The target was a KTSC domain-containing protein from Flavobacteriaceae.

Target sequence: MEKYSNKRGNSPITYFQIENNRIIVQFKEGKSYTYSHLKAGRHHVEQMKTLARTGSGLCAYITQNVRFKYD

Starting antibody Fv, numbered sequentially along each chain: VH: QVQLVESGPALVKPTQTLTLTCSFSGFSLSDSGTGLSWIRQPPGKALEWLALINFNGDKQYSSSLKTRLTISKDTSKSQVVLTMTNMDPVDTATYYCAREDPIPGEDSIYFALWGRGTLVTVSS VL: QPVLTQPPSASGTPGQRVTISCSGSSSNIGSFDVSWYQQVPGTAPKLLIYGNSNRPSGVPDRFSGSKSATSASLAISGLQSEDEADYYCAALDFSVGIEVVFGGGTKLTVL

Predicted starting complex, target first:
């Protein structure tokens, strides 16, 4: 897993893992959610990959757009 | 004028299905980040979140009640409907609808607007 | 049980300062902002504080909120008889599907 930069300093996201058809997002204390093209949609998953690599805005994106669309 | 009004039966028998309607006015569920939640409160007890339907039609249910709940919206009528199956006396509560709003630039939310609630009694 | 822990009751006399605690964990208050709701008996909850410390329009400035680590606090200064109500904290929690969790509520008695 790659470390989330957390550029704003207030995100509970700690790590992420990008795979071809999904992203795995890890929160504090090791809780993880998987967002797949199938469940969350390709558009959302690809945007989440961009935000994960940027290190800013990923948690807000999840809460507003895919809050319930995890595997 | 921004308003939420709950409606539905005051009395339901055990095993019956409850249908509650939240009628809203003065805003649209198409606003980015907004949603409507159902929250209940048994007499003398704490608030319990039940379900959410978001501006984009996404739905979430309380993990403990997921198999009993269905939420939907009808934007043409400005209504959100909650259905809860297999009612039991422990489900006696006041049921509220509330508008869930995001905090701008943050990953958190709050309930800015509440309906006055509707009491549902489950009794033979 | 409620995921967030509040004292079941609190009391004070008019003019006093009272505080109501809300204890959570890293997955809720430690990660997400806290909101507070006032519920006068027989009425719907009303938003009192959002974003840990922000007051919406119409809420007196004698109500204040704060957060430290995994705990939040609501303070009421200059206590008045109309403050007699139930008070609830709330936050998101990422351990339960990013759901809303409430505190068990605190009944505040003024006298």
């Amino acid at each position: 897993m790659e470390k989330y930069s957390n550029k704003r300093g207030n995100s509970p996201i700690t790590y992420f893992q990008i795979e071809n058809n999904r992203i795995i997002v890890q929160f504090k204390e090791g809780k993880s959610y998987t967002y797949s093209h199938l469940k969350a949609g390709r558009h959302h998953v690809e945007q989440m990959k961009t935000l994960a690599r940027t290190g800013s805005g990923l948690c807000a994106y999840i809460t507003q757009n895919v809050r319930f669309k995890y595997d | 004028q921004v308003q939420l009004v709950e409606s539905g039966p005051a009395l339901v028998k055990p095993t019956q299905t409850l249908t509650l309607t939240c009628s809203f006015s003065g805003f649209s569920l198409s606003d980015s980040g907004t949603g409507l939640s159902w929250i209940r409160q048994p007499p003398g007890k704490a608030l319990e979140w039940l379900a959410l339907i978001n501006f984009n039609g996404d739905k979430q249910y309380s993990s403990s009640l997921k198999t009993r709940l269905t939420i939907s919206k009808d934007t043409s009528k400005s209504q959100v409907v909650l259905t809860m199956t297999n009612m039991d006396p422990v489900d006696t509560a006041t049921y509220y609808c509330a508008r869930e709003d995001p905090i701008p630039g943050e990953d958190s939310i709050y309930f800015a607007l509440w309906g006055r609630g509707t009491l549902v009694t489950v009794s033979s | 049980q409620p995921v967030l822990t509040q004292p079941p009751s609190a009391s004070g006399t008019p003019g006093q300062r009272v505080t109501i605690s809300c204890s959570g964990s890293s997955s809720n208050i430690g990660s997400f902002d806290v909101s507070w709701y006032q519920q006068v008996p027989g009425t719907a909850p009303k938003l009192l504080i959002y974003g840990n410390s922000n007051r919406p329009s119409g809420v007196p400035d004698r109500f204040s909120g704060s957060k430290s680590a995994t705990s939040a606090s609501l303070a009421i200064s200059g206590l008045q008889s109309e403050d007699e109500a139930d008070y609830y904290c709330a936050a998101l929690d990422f351990s339960v599907g990013i759901e809303v969790v409430f505190g068990g509520g605190t009944k505040l008695t003024v006298l």

All structures and binding outcomes were computed predictions, not measurements.

## Step 1: VH 32

The first mutation was S to I at VH position 32, in CDR-H1, where the serine had no stable target contact. In predicted binding, the variant underperformed the starting design, which remained the running best. It could not be placed reliably on the target, so contacts did not explain the loss.

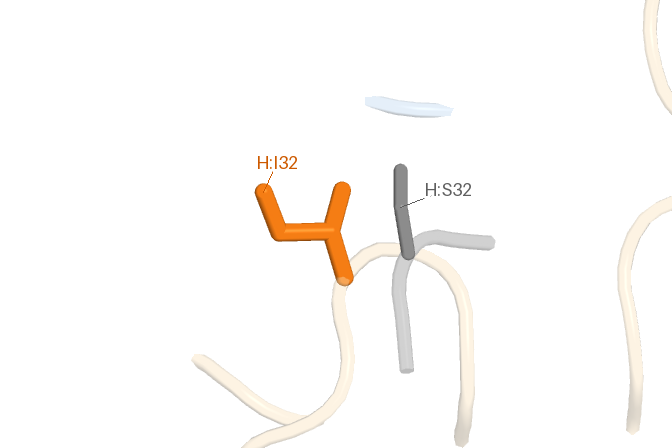
S to I at VH 32, with the old side chain gray, the new one orange, and no target residue (blue in other close-ups) near enough to draw. In every panel, a dashed line is a polar contact in that particular model; only those that persist from model to model count as bonds in the text.

## Step 2: VH 107

D to P at VH position 107 replaced a CDR-H3 aspartate lying against target C59 and A60. Predicted affinity came out far ahead, and this became the running best. Proline kept both contacts and added packing and a backbone hydrogen bond to target T63. Its rigid, uncharged ring probably steadied the loop against this helix.

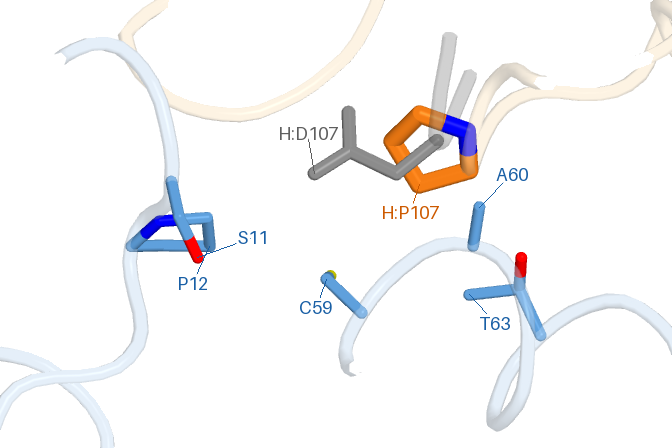
D to P at VH 107, with target C59, A60 and T63.

## Step 3: VH 58

D to R at VH position 58 reversed a CDR-H2 charge that formed a salt bridge with target K69. Modelled binding was greatly reduced. Arginine put a positive charge beside that lysine, suggesting repulsion, and VL I98 lost contact with target Y33.

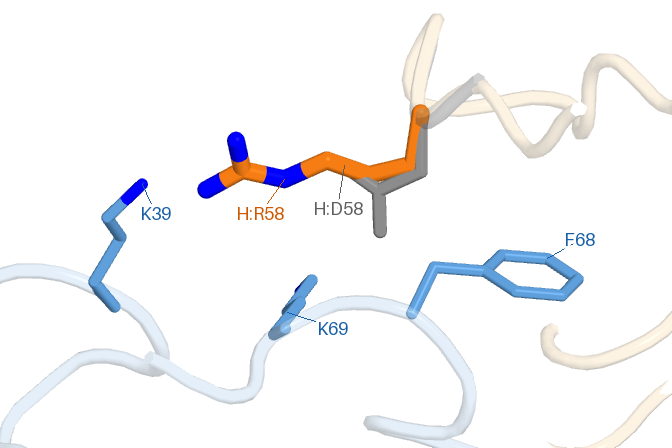
D to R at VH 58, with target K39, F68 and K69.

## Step 4: VH 102

P to L at VH position 102 changed a CDR-H3 residue resting on target Q64. The mutation kept predicted affinity about the same and was not retained. Leucine also met Q64, so either side chain seemed adequate, although VH P107 lost its hydrogen bond to target T63.

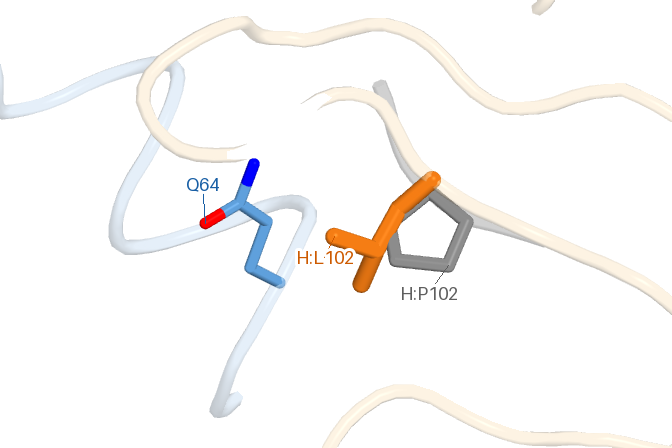
P to L at VH 102, with target Q64.

## Step 5: VL 31 and 98

S to N at VL position 31 came with I to V at VL position 98. The serine had touched target P12, while the isoleucine lay against target Y33 and R67, with a backbone hydrogen bond to R67. The variant's predicted binding fell far short of the running best. No reliable pose emerged, and neither mutation could be blamed individually.

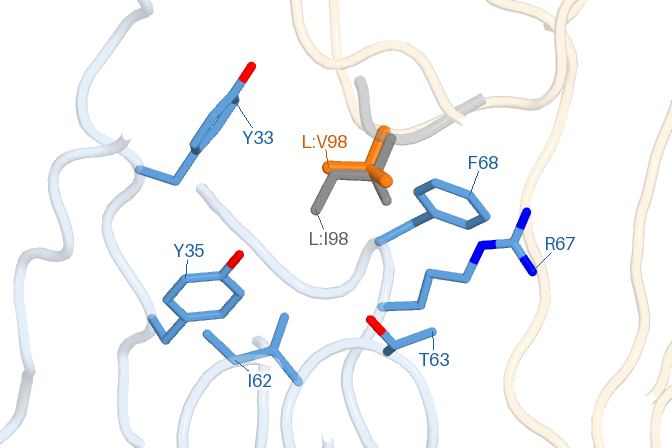
I to V at VL 98, with target Y33, T63 and R67.

## Step 6: VL 32

F to V at VL position 32 shrank a CDR-L1 side chain that leaned on target C59. Computed affinity came out far behind. Valine made no lasting contact, probably lacking the ring's reach. VL F94 touched target C59 instead of K28, and backbone hydrogen bonds to target K28 and T63 disappeared.

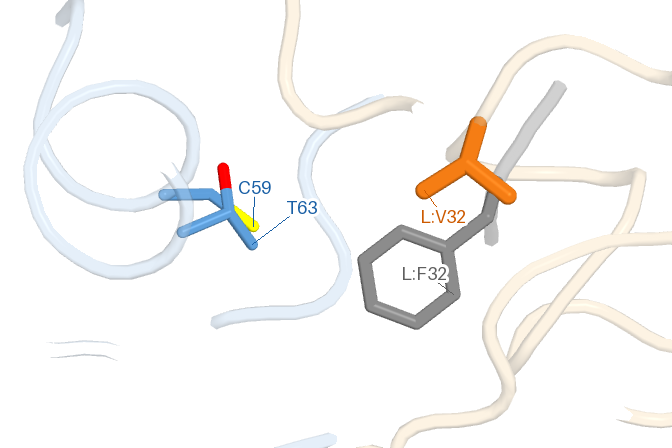
F to V at VL 32, with target C59 and T63.

## Step 7: VH 108 and VL 92

S to T at VH position 108 accompanied L to E at VL position 92. The serine had grazed target T63, and the leucine had packed against it. Predicted binding was sharply reduced, and the variant's placement was uncertain. Burying a charge beside T63 may have been costly, but neither mutation was tested alone.

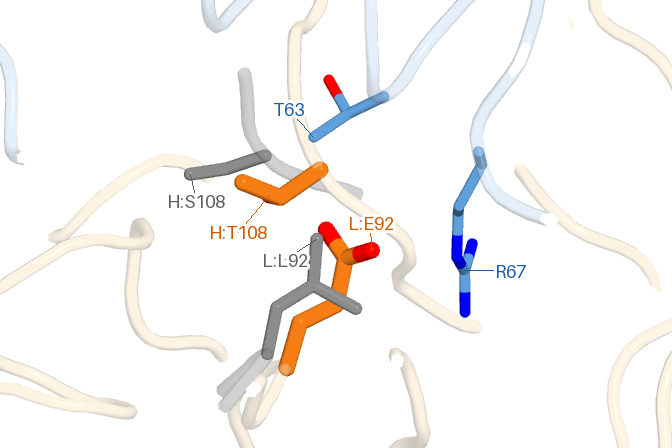
L to E at VL 92 and S to T at VH 108, overlaid on the earlier pose with target T63 and R67.

## Step 8: VH 59

K to T at VH position 59 altered a CDR-H2 residue that only brushed target F68. It left expected affinity essentially unchanged and was not kept. Threonine's contact was just as faint, suggesting a peripheral position.

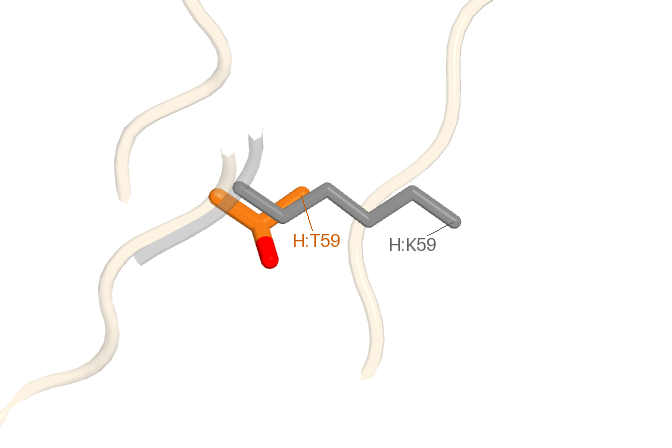
K to T at VH 59, with no target residue near enough to draw.

## Step 9: VH 107 and VL 94

P to D at VH position 107 reversed step 2, alongside F to L at VL position 94. The proline had contacted target C59, A60 and T63. The phenylalanine had sat among target P12, F27, K28 and K31, its backbone hydrogen-bonded to Y33. In predicted binding, the variant heavily underperformed the running best, and no dependable pose was found. Step 2 suggested that losing proline contributed, but this pair could not reveal leucine's share.

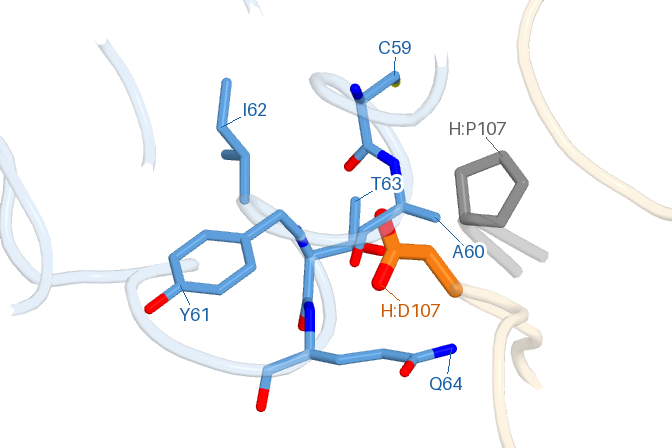
P to D at VH 107, overlaid on the earlier pose with target C59 through Q64.

## Step 10: VL 97

G to P at VL position 97 replaced a CDR-L3 glycine whose backbone hydrogen-bonded to target Y33. Predicted affinity, set against the running best, came out behind. Proline lost the bond and only skimmed target Y33 and Y70. The loop probably needed a backbone shape that glycine adopts more easily.

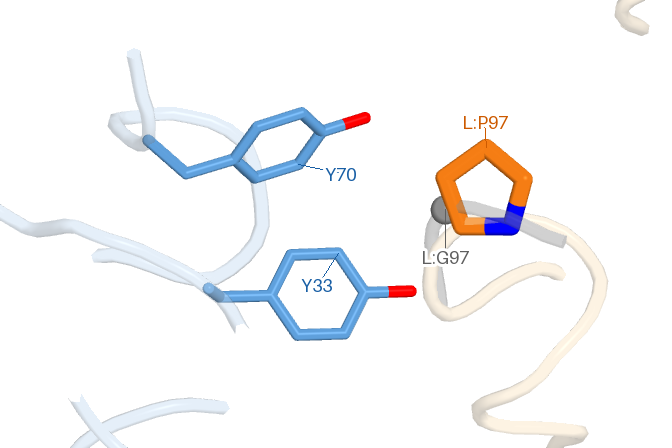
G to P at VL 97, with target Y33 and Y70.

## Step 11: VH 52 and 109

L to F at VH position 52 was paired with I to H at VH position 109. The leucine had rested on target F68, and the isoleucine had scarcely reached target R67. Modelled binding improved, and both mutations entered the running best.

Phenylalanine stayed on F68, while histidine packed against target T63 and R67, hydrogen-bonding to R67 and the T63 backbone. VH D58 traded its salt bridge for hydrogen bonds to the backbone of target R67 and F68. VH N56 gained a backbone hydrogen bond to target K69, and VL I98 left target Y33. Histidine's polar ring plausibly helped, though the credit could not be divided.

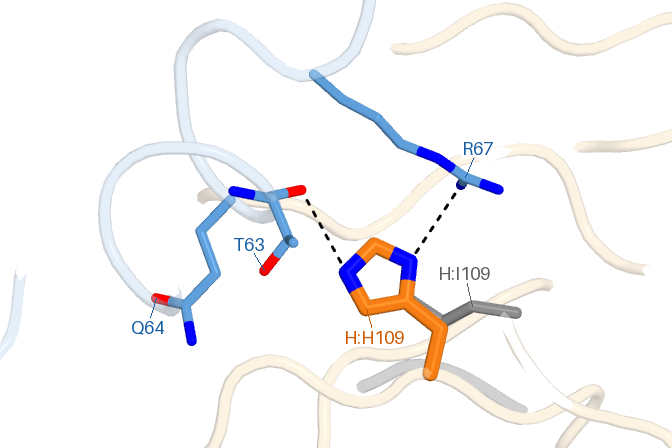
I to H at VH 109, with target T63, Q64 and R67.

## Step 12: VH 54

N to D at VH position 54 added a charge at a CDR-H2 site without persistent target contact. It kept predicted affinity roughly level and was not carried forward. Aspartate also stayed clear of the target, presumably too distant to matter.

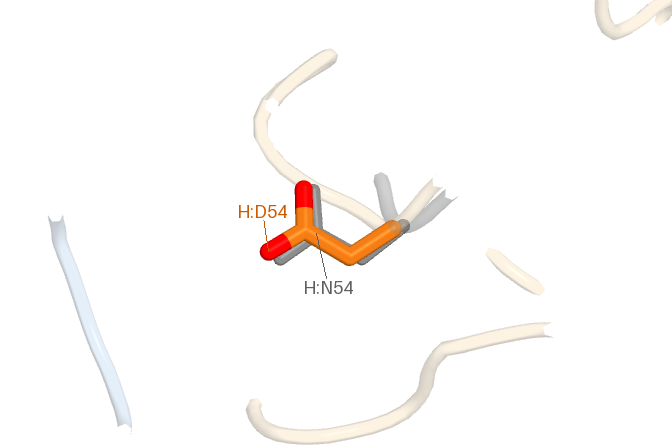
N to D at VH 54, with no target residue near enough to draw.

## Step 13: VL 97

G to R at VL position 97 again replaced the glycine hydrogen-bonded to target Y33. The variant's computed binding greatly underperformed the running best. Arginine lay against target Y70 but lost the Y33 bond. Elsewhere, VH N56 and D58 lost their new hydrogen bonds, while the salt bridge to target K69 returned and neighboring VL residues gained contacts. As with proline, replacing glycine seemed to disturb the loop's fit.

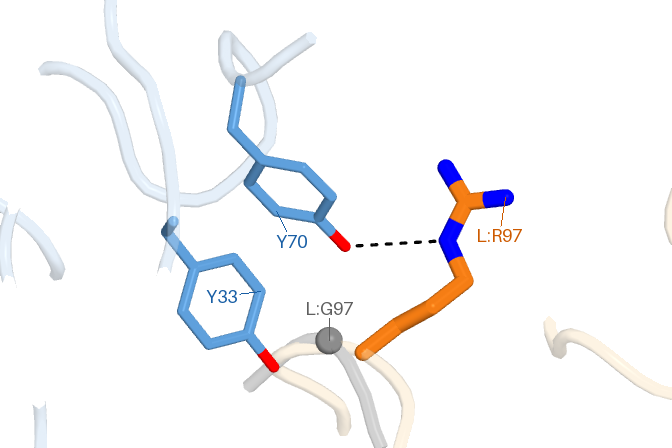
G to R at VL 97, with target Y33 and Y70.

## Step 14: VL 94

F to R at VL position 94 replaced the CDR-L3 ring seated among target P12, F27, K28 and K31. It lowered predicted affinity steeply, leaving no trustworthy pose. A positive side chain probably suited neither the nonpolar surface nor the flanking lysines.

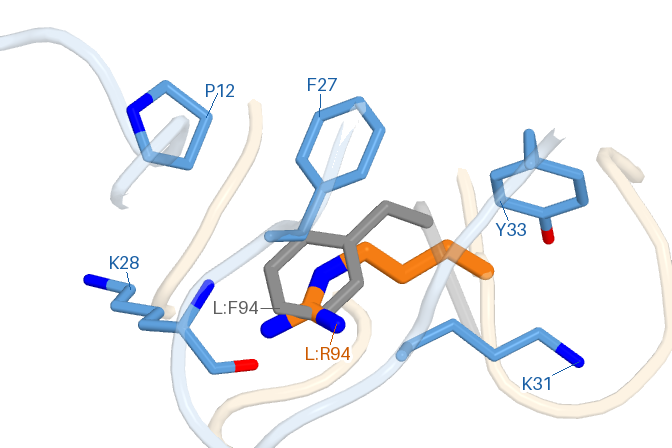
F to R at VL 94, overlaid on the earlier pose with target P12, F27, K28, K31 and Y33.

## Step 15: VH 100

E to Q at VH position 100 neutralized the CDR-H3 glutamate salt-bridged to target R67. Expected affinity came out behind the running best. Glutamine hardly contacted R67, and VH N56 and D58 lost hydrogen bonds. New polar contacts from VH D58, Q60 and E106 apparently did not compensate. Since glutamine is similar in size, the missing charge was the likely cause.

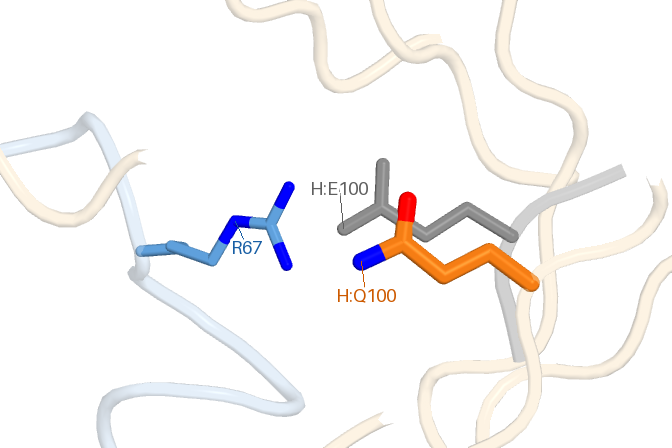
E to Q at VH 100, with target R67.

## Step 16: VH 56 and 58

N to K at VH position 56 came with D to G at VH position 58. The asparagine's backbone had hydrogen-bonded to target K69. The aspartate had bonded to the backbone of target R67 and F68 and packed against F68 and K69. Predicted binding was much reduced. Lysine merely grazed target N65, as glycine did F68. Losing the hydrogen bonds probably mattered, but the two effects were not separated.

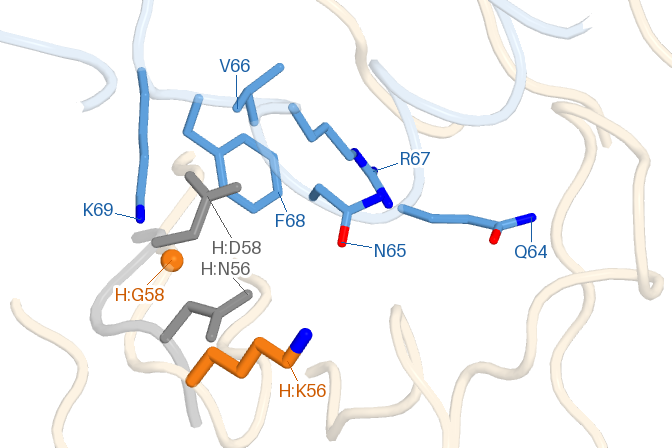
N to K at VH 56 and D to G at VH 58, with target Q64 through K69.

## Step 17: VL 98

I to L at VL position 98 reshaped a CDR-L3 residue that met target R67 through packing and a backbone hydrogen bond. It raised predicted affinity and joined the running best. Leucine kept those contacts and also reached target T63, perhaps because it branches farther from the backbone. Elsewhere, VH E106 gained a salt bridge to target R8, and VL E99 lost contact with target F68.

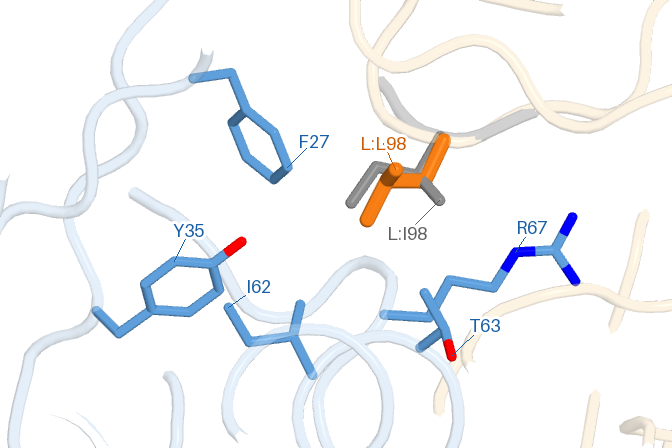
I to L at VL 98, with target I62, T63 and R67.

## Step 18: VL 94

F to L at VL position 94, now alone, replaced the ring touching target P12, F27, K28 and K31. In modelled binding, the variant underperformed the running best. Leucine kept the backbone hydrogen bond to target Y33 but packed only against F27, and VL L98 lost target T63. Hydrophobicity alone seemed insufficient without the ring's breadth.

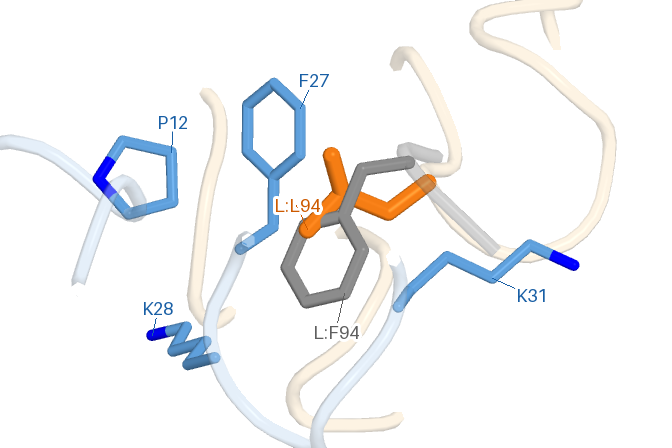
F to L at VL 94, with target P12, F27, K28 and K31.

## The design and its interface

The overall best came from step 17 and was predicted to bind far better than the start. It carried L to F at VH position 52, D to P at VH position 107, I to H at VH position 109, and I to L at VL position 98.

Final sequence: VH: QVQLVESGPALVKPTQTLTLTCSFSGFSLSDSGTGLSWIRQPPGKALEWLAFINFNGDKQYSSSLKTRLTISKDTSKSQVVLTMTNMDPVDTATYYCAREDPIPGEPSHYFALWGRGTLVTVSS VL: QPVLTQPPSASGTPGQRVTISCSGSSSNIGSFDVSWYQQVPGTAPKLLIYGNSNRPSGVPDRFSGSKSATSASLAISGLQSEDEADYYCAALDFSVGLEVVFGGGTKLTVL

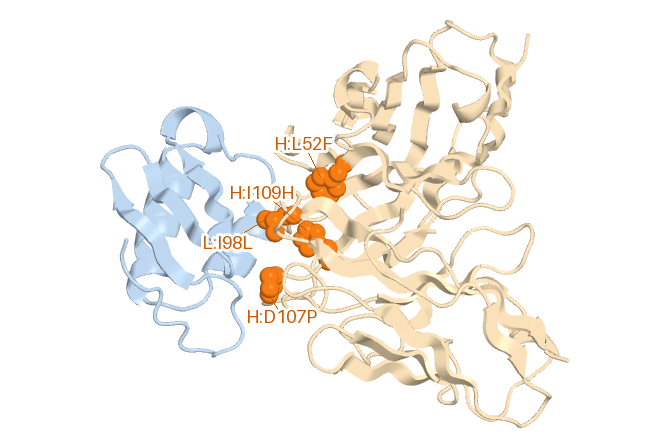
The final complex, with the target pale blue, the binder pale orange and the mutated side chains as orange spheres.

Around target C59 to T63, the predictions favored nonpolar packing from proline at VH 107, phenylalanine at VL 32 and leucine at VL 98. Against the target's strands, they favored a broad aromatic ring at VL 94 and glycine at VL 97. Near target R67 and K69, they favored acidic side chains at VH 100 and VH 58, which ended up supplying a salt bridge and hydrogen bonds to the target backbone, respectively. VH F52 and H109 were supported only as a pair, and the case for keeping VL L92 also rested on a double mutation.

The predictions argued against arginine at VH 58 or VL 94, neutralizing VH E100, shrinking VL F32 or F94, and replacing VL G97.